# Designing a minibinder for a tRNA methyltransferase

The target is tRNA (guanine-N(1)-)-methyltransferase from Clostridium acetobutylicum.

Target sequence: MARKLKIDILTLFPEMFDLFNLSMIGRAKKNGIIEINTYNIRDYTIDKHKKTDDYPYGGGAGMVMTPQPIVDSIRSVKESNKGKVIFLGPRGKKFDQEDAKKLADREELIILCGHYEGIDERVYKYIDEEYSLGDFVLTGGEMACIPIVDSICRMIPGVLSKSESYIEESFYSGLLEYPQYTRPEEFEGARVPDVLISGHHENIRKWRRKQALKITKDRRKDLFDKLVMTKEDKKLLNDNEL

Starting binder: SLTVEEYEAKMEALKQEYLALMKSFYEALEAGGFNDSELYKRNVEAFNRIYERYMAVYEKKHAELDRLKRQ

Computed backbone of the complex, before any changes:
Amino acid sequence: MARKLKIDILTLFPEMFDLFNLSMIGRAKKNGIIEINTYNIRDYTIDKHKKTDDYPYGGGAGMVMTPQPIVDSIRSVKESNKGKVIFLGPRGKKFDQEDAKKLADREELIILCGHYEGIDERVYKYIDEEYSLGDFVLTGGEMACIPIVDSICRMIPGVLSKSESYIEESFYSGLLEYPQYTRPEEFEGARVPDVLISGHHENIRKWRRKQALKITKDRRKDLFDKLVMTKEDKKLLNDNEL
Amino acid sequence: SLTVEEYEAKMEALKQEYLALMKSFYEALEAGGFNDSELYKRNVEAFNRIYERYMAVYEKKHAELDRLKRQ
Repeated sequence: MARKLKIDILTLFPEMFDLFNLSMIGRAKKNGIIEINTYNIRDYTIDKHKKTDDYPYGGGAGMVMTPQPIVDSIRSVKESNKGKVIFLGPRGKKFDQEDAKKLADREELIILCGHYEGIDERVYKYIDEEYSLGDFVLTGGEMACIPIVDSICRMIPGVLSKSESYIEESFYSGLLEYPQYTRPEEFEGARVPDVLISGHHENIRKWRRKQALKITKDRRKDLFDKLVMTKEDKKLLNDNEL
Repeated sequence: SLTVEEYEAKMEALKQEYLALMKSFYEALEAGGFNDSELYKRNVEAFNRIYERYMAVYEKKHAELDRLKRQ
């Protein structure tokens, strides 16, 4: 299967993302659908003790991430990643499901995780987009990266298992279930629809959706009338093929 | 005060606490538990506390390194 998304993560804590070798995302990585790489920002410092922070000019509490290691890590990753640079920080728009869908359609992303309250302002010149979780005060972008990456990955075809995908479709659907068939291929003159034997997963998905729409329209008009149909749903319902 | 090596050991211990909490958080996310806003809030607060402790030790480590450079 061809890779659909590459995510390069810049972080002070690369070990936190070993958890992406588990479950849904771990399967997607093993299958080659998604590539996730982590890069330690400390490796880009010119300081022999790998210092990436200093006290802010003008005073203040705490330390601010210095610009050199961040900018150099961005430049380095951009040699092999043409994606937008996304910062997870407090000025960002609140991340939502539409953002996840939009980002899932991209081929490559670079995600910068840093101190939520302090990166040197000159780093923003190298940031294309900024997101936050919105409802929570965070100290580091790593905490936001996990749910954001998980949300993005769920939108990519082939990442969820069939059962996981069915559960999500049923949750949002409001439709009666499509017809199911098992062996034998023919019973008392009735044959299993050819699409179900074809092995063509996209045609099977479309057929199942069309059938669910038809059955719901025919048997539960009340549910059908409340349905918010997509352009595909309208096309499927009006199409005499599949 | 502590040696640089002792500060590094403290930072490593705090990193292990943070990794354990992130793993538990991810397991809860996978299970759909983030419909429970109080569970999510508690995990965020715990992450923030560990991160702040880590940065406090990091700051002390680098203050000690700066002191040693001046000798």

All structures and binding outcomes here are computed predictions, not measurements.

## Polar positions on both helices

Could you tell me whether the E30Q variant loses or gains predicted affinity relative to the starting binder?

Prediction: Neither. Binder Glu30 forms a salt bridge with target Arg154 but sits near the like-charged Asp150. Glutamine instead hydrogen-bonds to target Ser23 and Asp150, so the lost attraction may offset the relieved repulsion. The starting binder remains the working design.

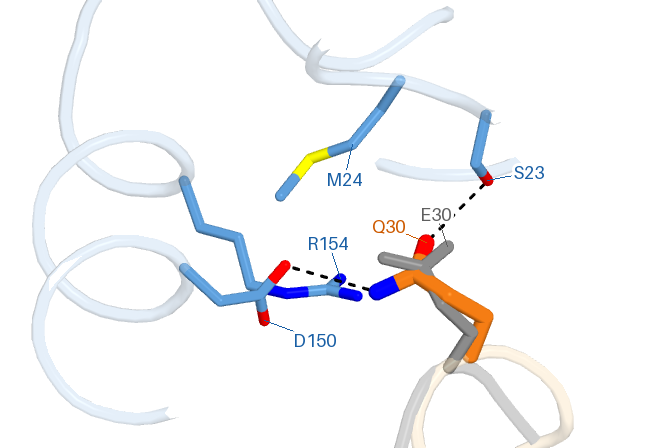
E30Q near target Ser23, Asp150 and Arg154, with the old side chain gray, the new one orange and target residues blue. Dashes in these pictures mark polar contacts in a single prediction; some don't hold up in repeat predictions, and the text doesn't count them.

Briefly: N48I with D66W, and modelled binding?

Prediction: The pair impairs it severely and is dropped. On helix 2, binder Asn48 hydrogen-bonds to the backbone of target Val137 and Thr139, while binder Asp66 only grazes target Lys51. The variant cannot be placed reliably. Isoleucine's side chain cannot form those bonds, a plausible cause, though the tryptophan may contribute.

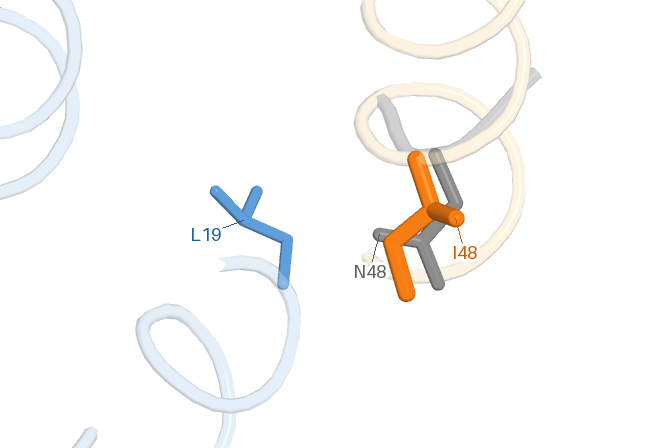
N48I near target Leu19, with the old binder laid onto the new pose.

Might you tell me if K69D is expected to make this a weaker binder?

Prediction: Not weaker; stronger, in fact. Binder Lys69, near the end of helix 2, has no lasting partner. Aspartate forms a salt bridge with target Lys48 and a hydrogen bond with target His49, suggesting that this patch prefers a negative charge. K69D joins the working design.

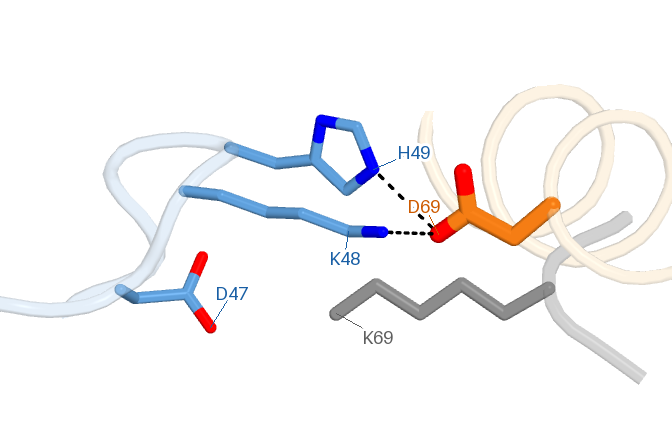
K69D beside target Asp47, Lys48 and His49.

What is the expected affinity change for E30Q, now that the binder carries Asp69?

Prediction: A slight increase, and the swap is kept. Here binder Glu30 hydrogen-bonds to target Ser23 and still lies near Asp150, but lacks the salt bridge. Glutamine hydrogen-bonds to target Ser23, Asp150 and Arg154. With no salt bridge to surrender, removing the charge may now pay off.

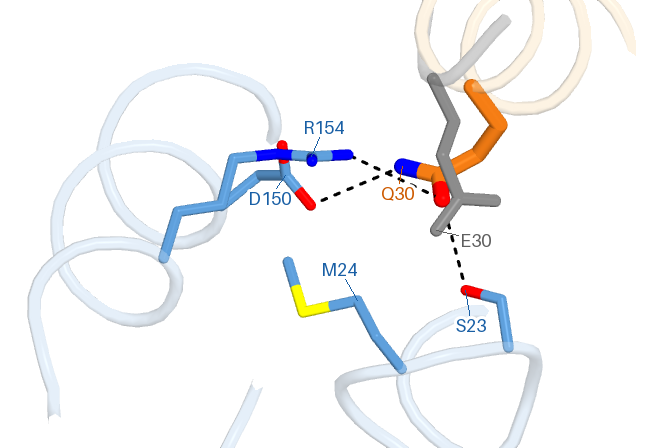
E30Q among target Ser23, Met24, Asp150 and Arg154.

## The central face and its edges

Could you say whether the variant with M22G and N35G loses or gains predicted affinity relative to the working design?

Prediction: It gains affinity, and both swaps stay. Binder Met22 on helix 1 rests against target Met16, Met143 and Ile146, whereas glycine hardly reaches that surface. In the binder's loop, position 35 loses a faint contact with target Phe171. Binder Phe25 newly meets target Ile146, perhaps because the helix has room to settle, but the contacts do not clearly explain the gain or single out either swap.

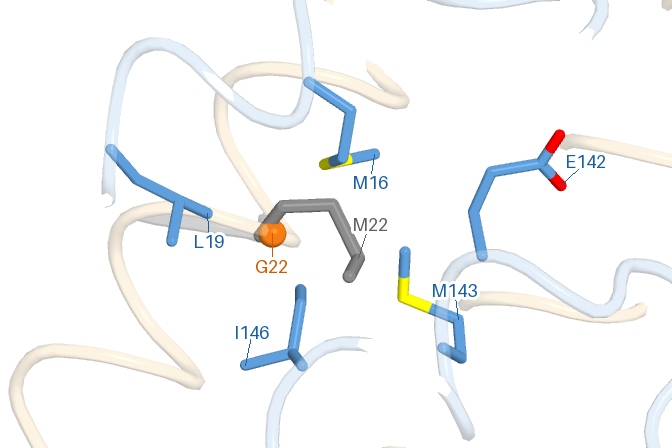
M22G facing target Met16, Leu19, Met143 and Ile146.

In short: Y18F with Y51Q, and computed binding?

Prediction: No real effect, so neither is kept. Binder position 18 stays on target Phe13 and trades Met16 for His115. Binder Tyr51 lies against target Phe13, His115 and Thr139, hydrogen-bonding to the histidine. Glutamine leaves Phe13 but retains that bond and adds bonds to Thr139, which may compensate for the missing ring.

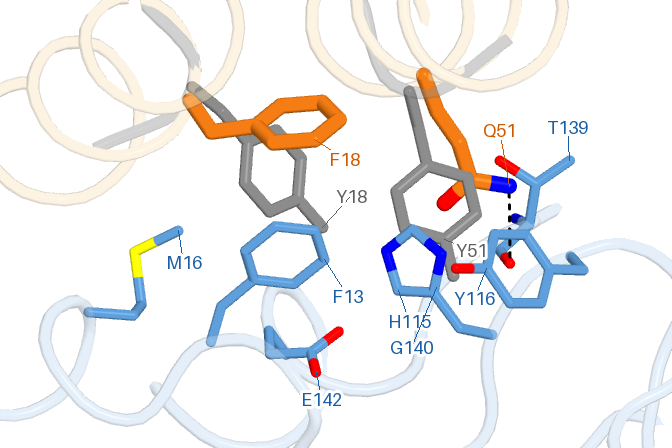
Y18F and Y51Q around target Phe13, Met16, His115 and Thr139.

I wonder whether V44I with Y51M makes for a weaker predicted binder?

Prediction: Not weaker, just equivalent. At binder position 44, isoleucine touches target Leu138 as valine does. Binder Met51 preserves the tyrosine's packing against target Phe13, His115 and Thr139 without its hydrogen bond, suggesting that the bond is dispensable here. The working design is unchanged.

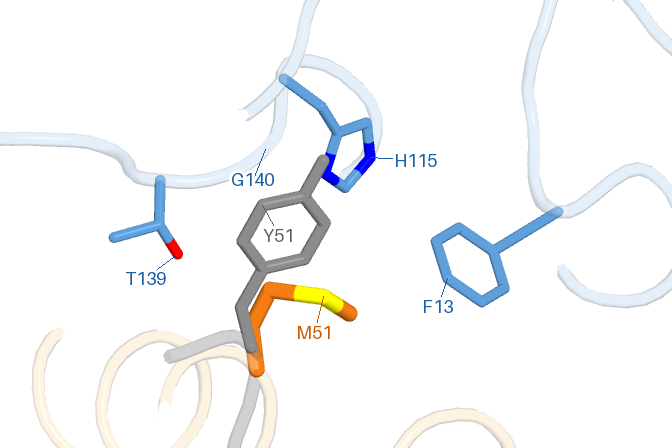
Y51M beside target Phe13, His115 and Thr139.

What affinity change is expected for L19V with V44F?

Prediction: None to speak of, and the pair is set aside. Binder Phe44 reaches beyond target Leu138 to Leu133, Phe136 and Met143. Shortening binder Leu19 keeps the contact with target Glu15 but loses Met16, and binder Asn48 loses its bond to the backbone of target Val137. These gains and losses may cancel.

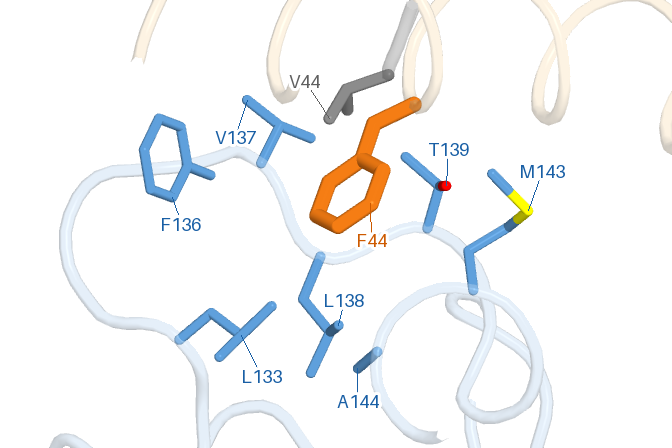
V44F among target Leu133, Phe136, Leu138 and Met143.

Would you tell me whether the variant with N48L and Y51L loses or gains modelled affinity?

Prediction: It loses a great deal and is discarded. Binder Asn48 and Tyr51 supply hydrogen bonds to target Val137, Thr139 and His115 that leucine side chains cannot make, and no dependable bound arrangement emerges. Since position 51 accepts glutamine or methionine in other variants, suspicion falls mainly on losing Asn48, although that position is never changed alone.

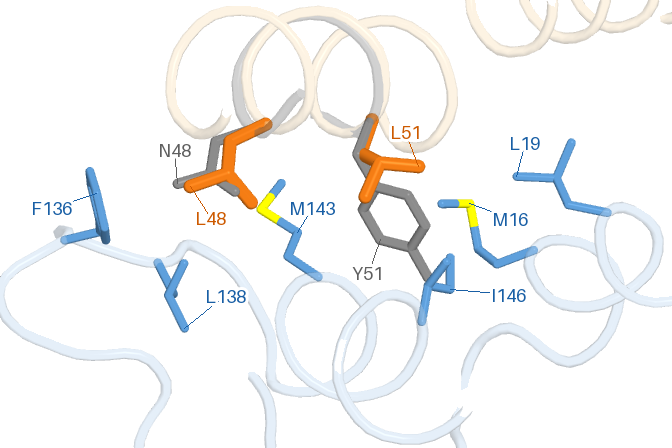
N48L and Y51L near target Met16, Phe136, Leu138 and Met143, with the old binder laid onto the new pose.

Briefly: K15D with E52P, and predicted binding?

Prediction: The pair impairs it and is not kept. Binder Lys15 forms a salt bridge with target Glu15; aspartate still touches target Phe13 but has the opposite charge and loses the bridge. Binder Glu52 only brushes target Thr139, so proline removes little contact, yet it may distort helix 2. Either swap could be responsible.

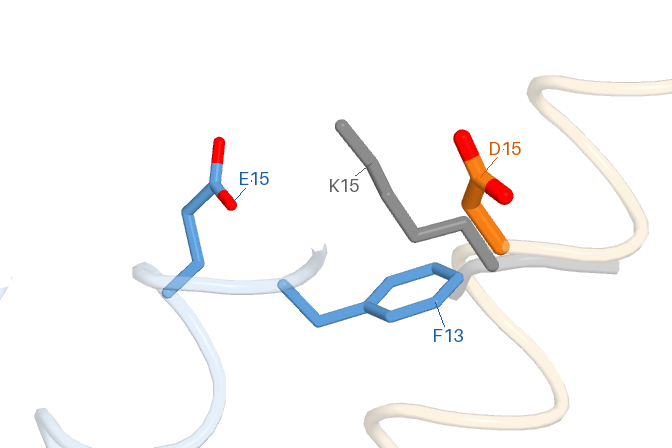
K15D beside target Phe13 and Glu15.

Might you tell me if Y18R with Y51M is predicted to weaken the binder?

Prediction: Yes, it is a weaker binder, and the working design stands. Like tyrosine, binder Arg18 contacts target Phe13 and Met16, but it also pairs with target Glu15, while binder Lys15 loses that salt bridge. The two positive side chains may be competing. Binder Met51 here keeps only target Phe13, losing His115 and Thr139, which could also matter.

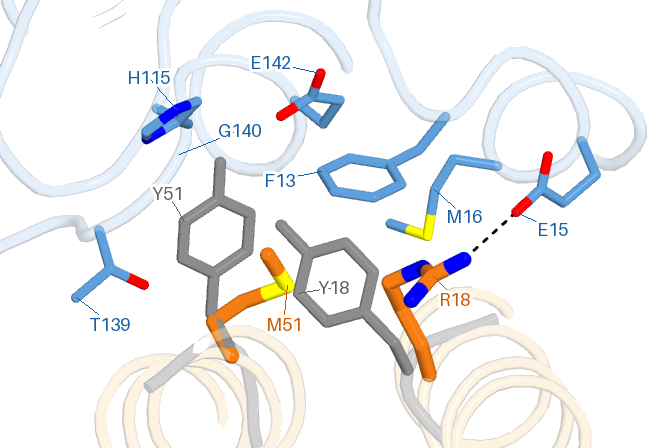
Y18R and Y51M around target Phe13, Glu15, Met16 and His115.

## Around target Phe136, Met143 and Ile146

What is the expected affinity change for V44I with F47G?

Prediction: An increase, and both swaps are carried forward. Glycine gives up most of binder Phe47's contact with target Met143. Binder position 44 shifts from target Leu138 to Phe136, Met143 and Ala144. Binder Leu21 also reaches Met143, and binder Tyr18 hydrogen-bonds to target Glu142. Removing the ring may let its neighbours fit more closely. V44I brings no predicted gain alongside Y51M, so the benefit may depend on the glycine or on the combination.

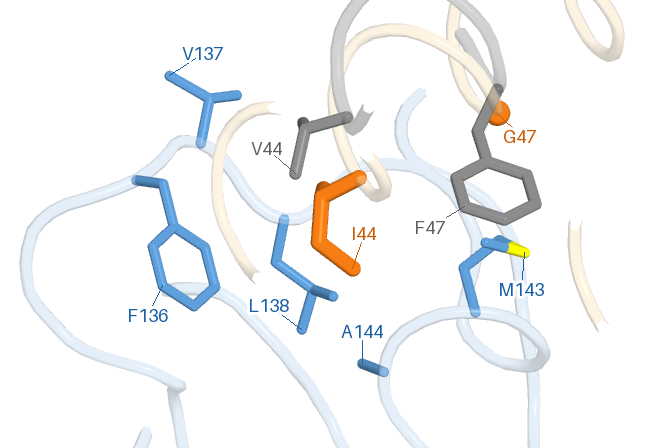
V44I and F47G facing target Phe136, Leu138, Met143 and Ala144.

Could you tell me whether the Y40I variant loses or gains computed affinity?

Prediction: Neither gain nor loss. Binder Tyr40 on helix 2 lies against target Phe136 and Pro147, whereas isoleucine only skims target Leu133 and Phe136. The ring's packing apparently contributes little. The working design keeps its tyrosine.

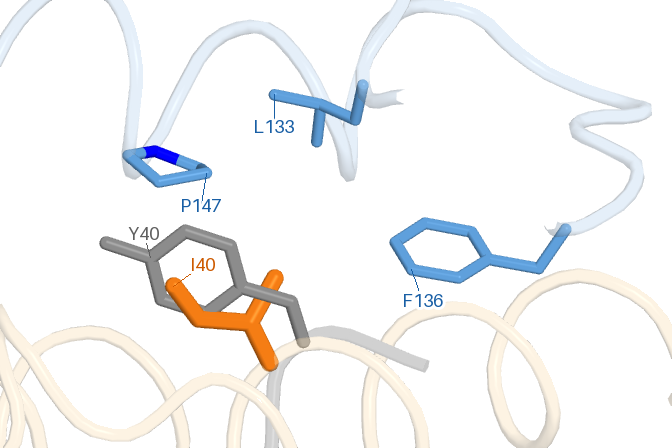
Y40I near target Leu133, Phe136 and Pro147.

In short: Y40N and modelled binding?

Prediction: No appreciable effect, so it is not adopted. The small, polar asparagine makes only glancing contact where tyrosine covers target Phe136 and Pro147. Meanwhile, the backbone of binder Gly32, Gly33 and Phe34 gains hydrogen bonds to target Tyr172. These may help, but a tolerant position 40 would explain both replacements more simply.

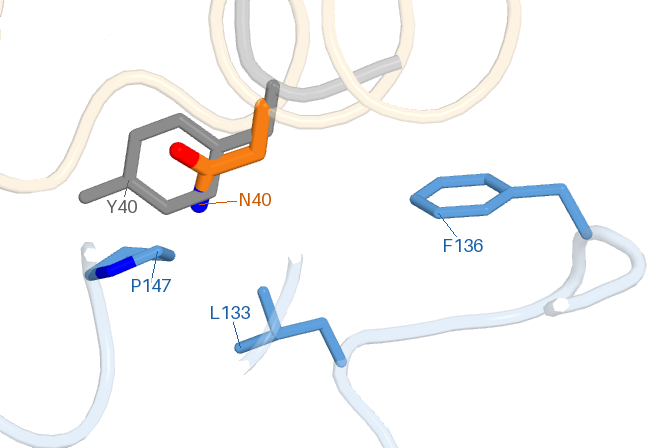
Y40N near target Leu133, Phe136 and Pro147.

I wonder whether Y26W is expected to make this a weaker binder?

Prediction: No weaker, just comparable. Binder Tyr26 on helix 1 nestles among target Leu19, Phe20, Leu22, Ile25 and Ile146. Tryptophan keeps these contacts, adds target Asp150 and moves a hydrogen bond from the backbone of target Leu22 to that of Leu19. Both offer an aromatic surface and a hydrogen-bond donor, which may make them interchangeable. Tyrosine stays.

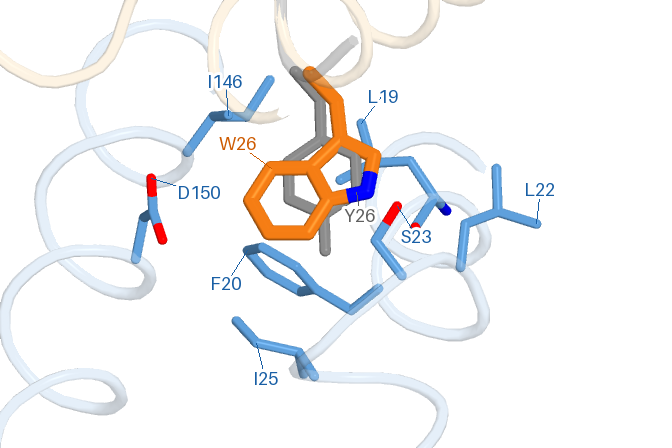
Y26W among target Leu19, Phe20, Leu22, Ile25 and Ile146.

## The whole interface

The best design carries M22G, E30Q, N35G, V44I, F47G and K69D. It is predicted to bind far better than the starting binder, with a confidently modelled interface.

Final binder: SLTVEEYEAKMEALKQEYLALGKSFYEALQAGGFGDSELYKRNIEAGNRIYERYMAVYEKKHAELDRLDRQ

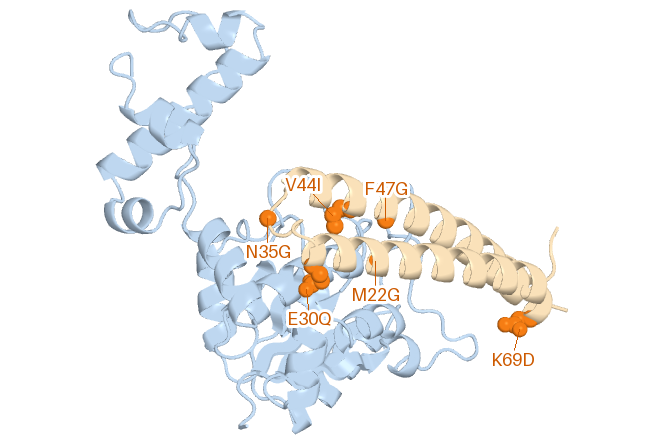
The final complex, with the target pale blue, the binder pale orange and side chains that differ from the start as orange spheres.

The predictions favor a hydrophobic face on helix 1, where binder Tyr18, Leu21, Phe25 and Tyr26 cover the target surface around Phe13, Met16, Met143 and Ile146. More bulk is not always useful: binder Gly22 with Gly35, and Ile44 with Gly47, are each favored as pairs. Binder position 26 accepts either tyrosine or tryptophan, position 40 tolerates smaller side chains, and position 51 takes glutamine or methionine in some combinations.

Around that face, the predictions favor matched polar partners: binder Asn48 at target Thr139, binder Lys15 at target Glu15, binder Asp69 at target Lys48 and His49 and, more slightly, neutral binder Gln30 beside target Asp150. On the evidence of paired swaps, they advise against giving the binder a hydrophobic residue at 48, an acid at 15, arginine at 18 or proline at 52.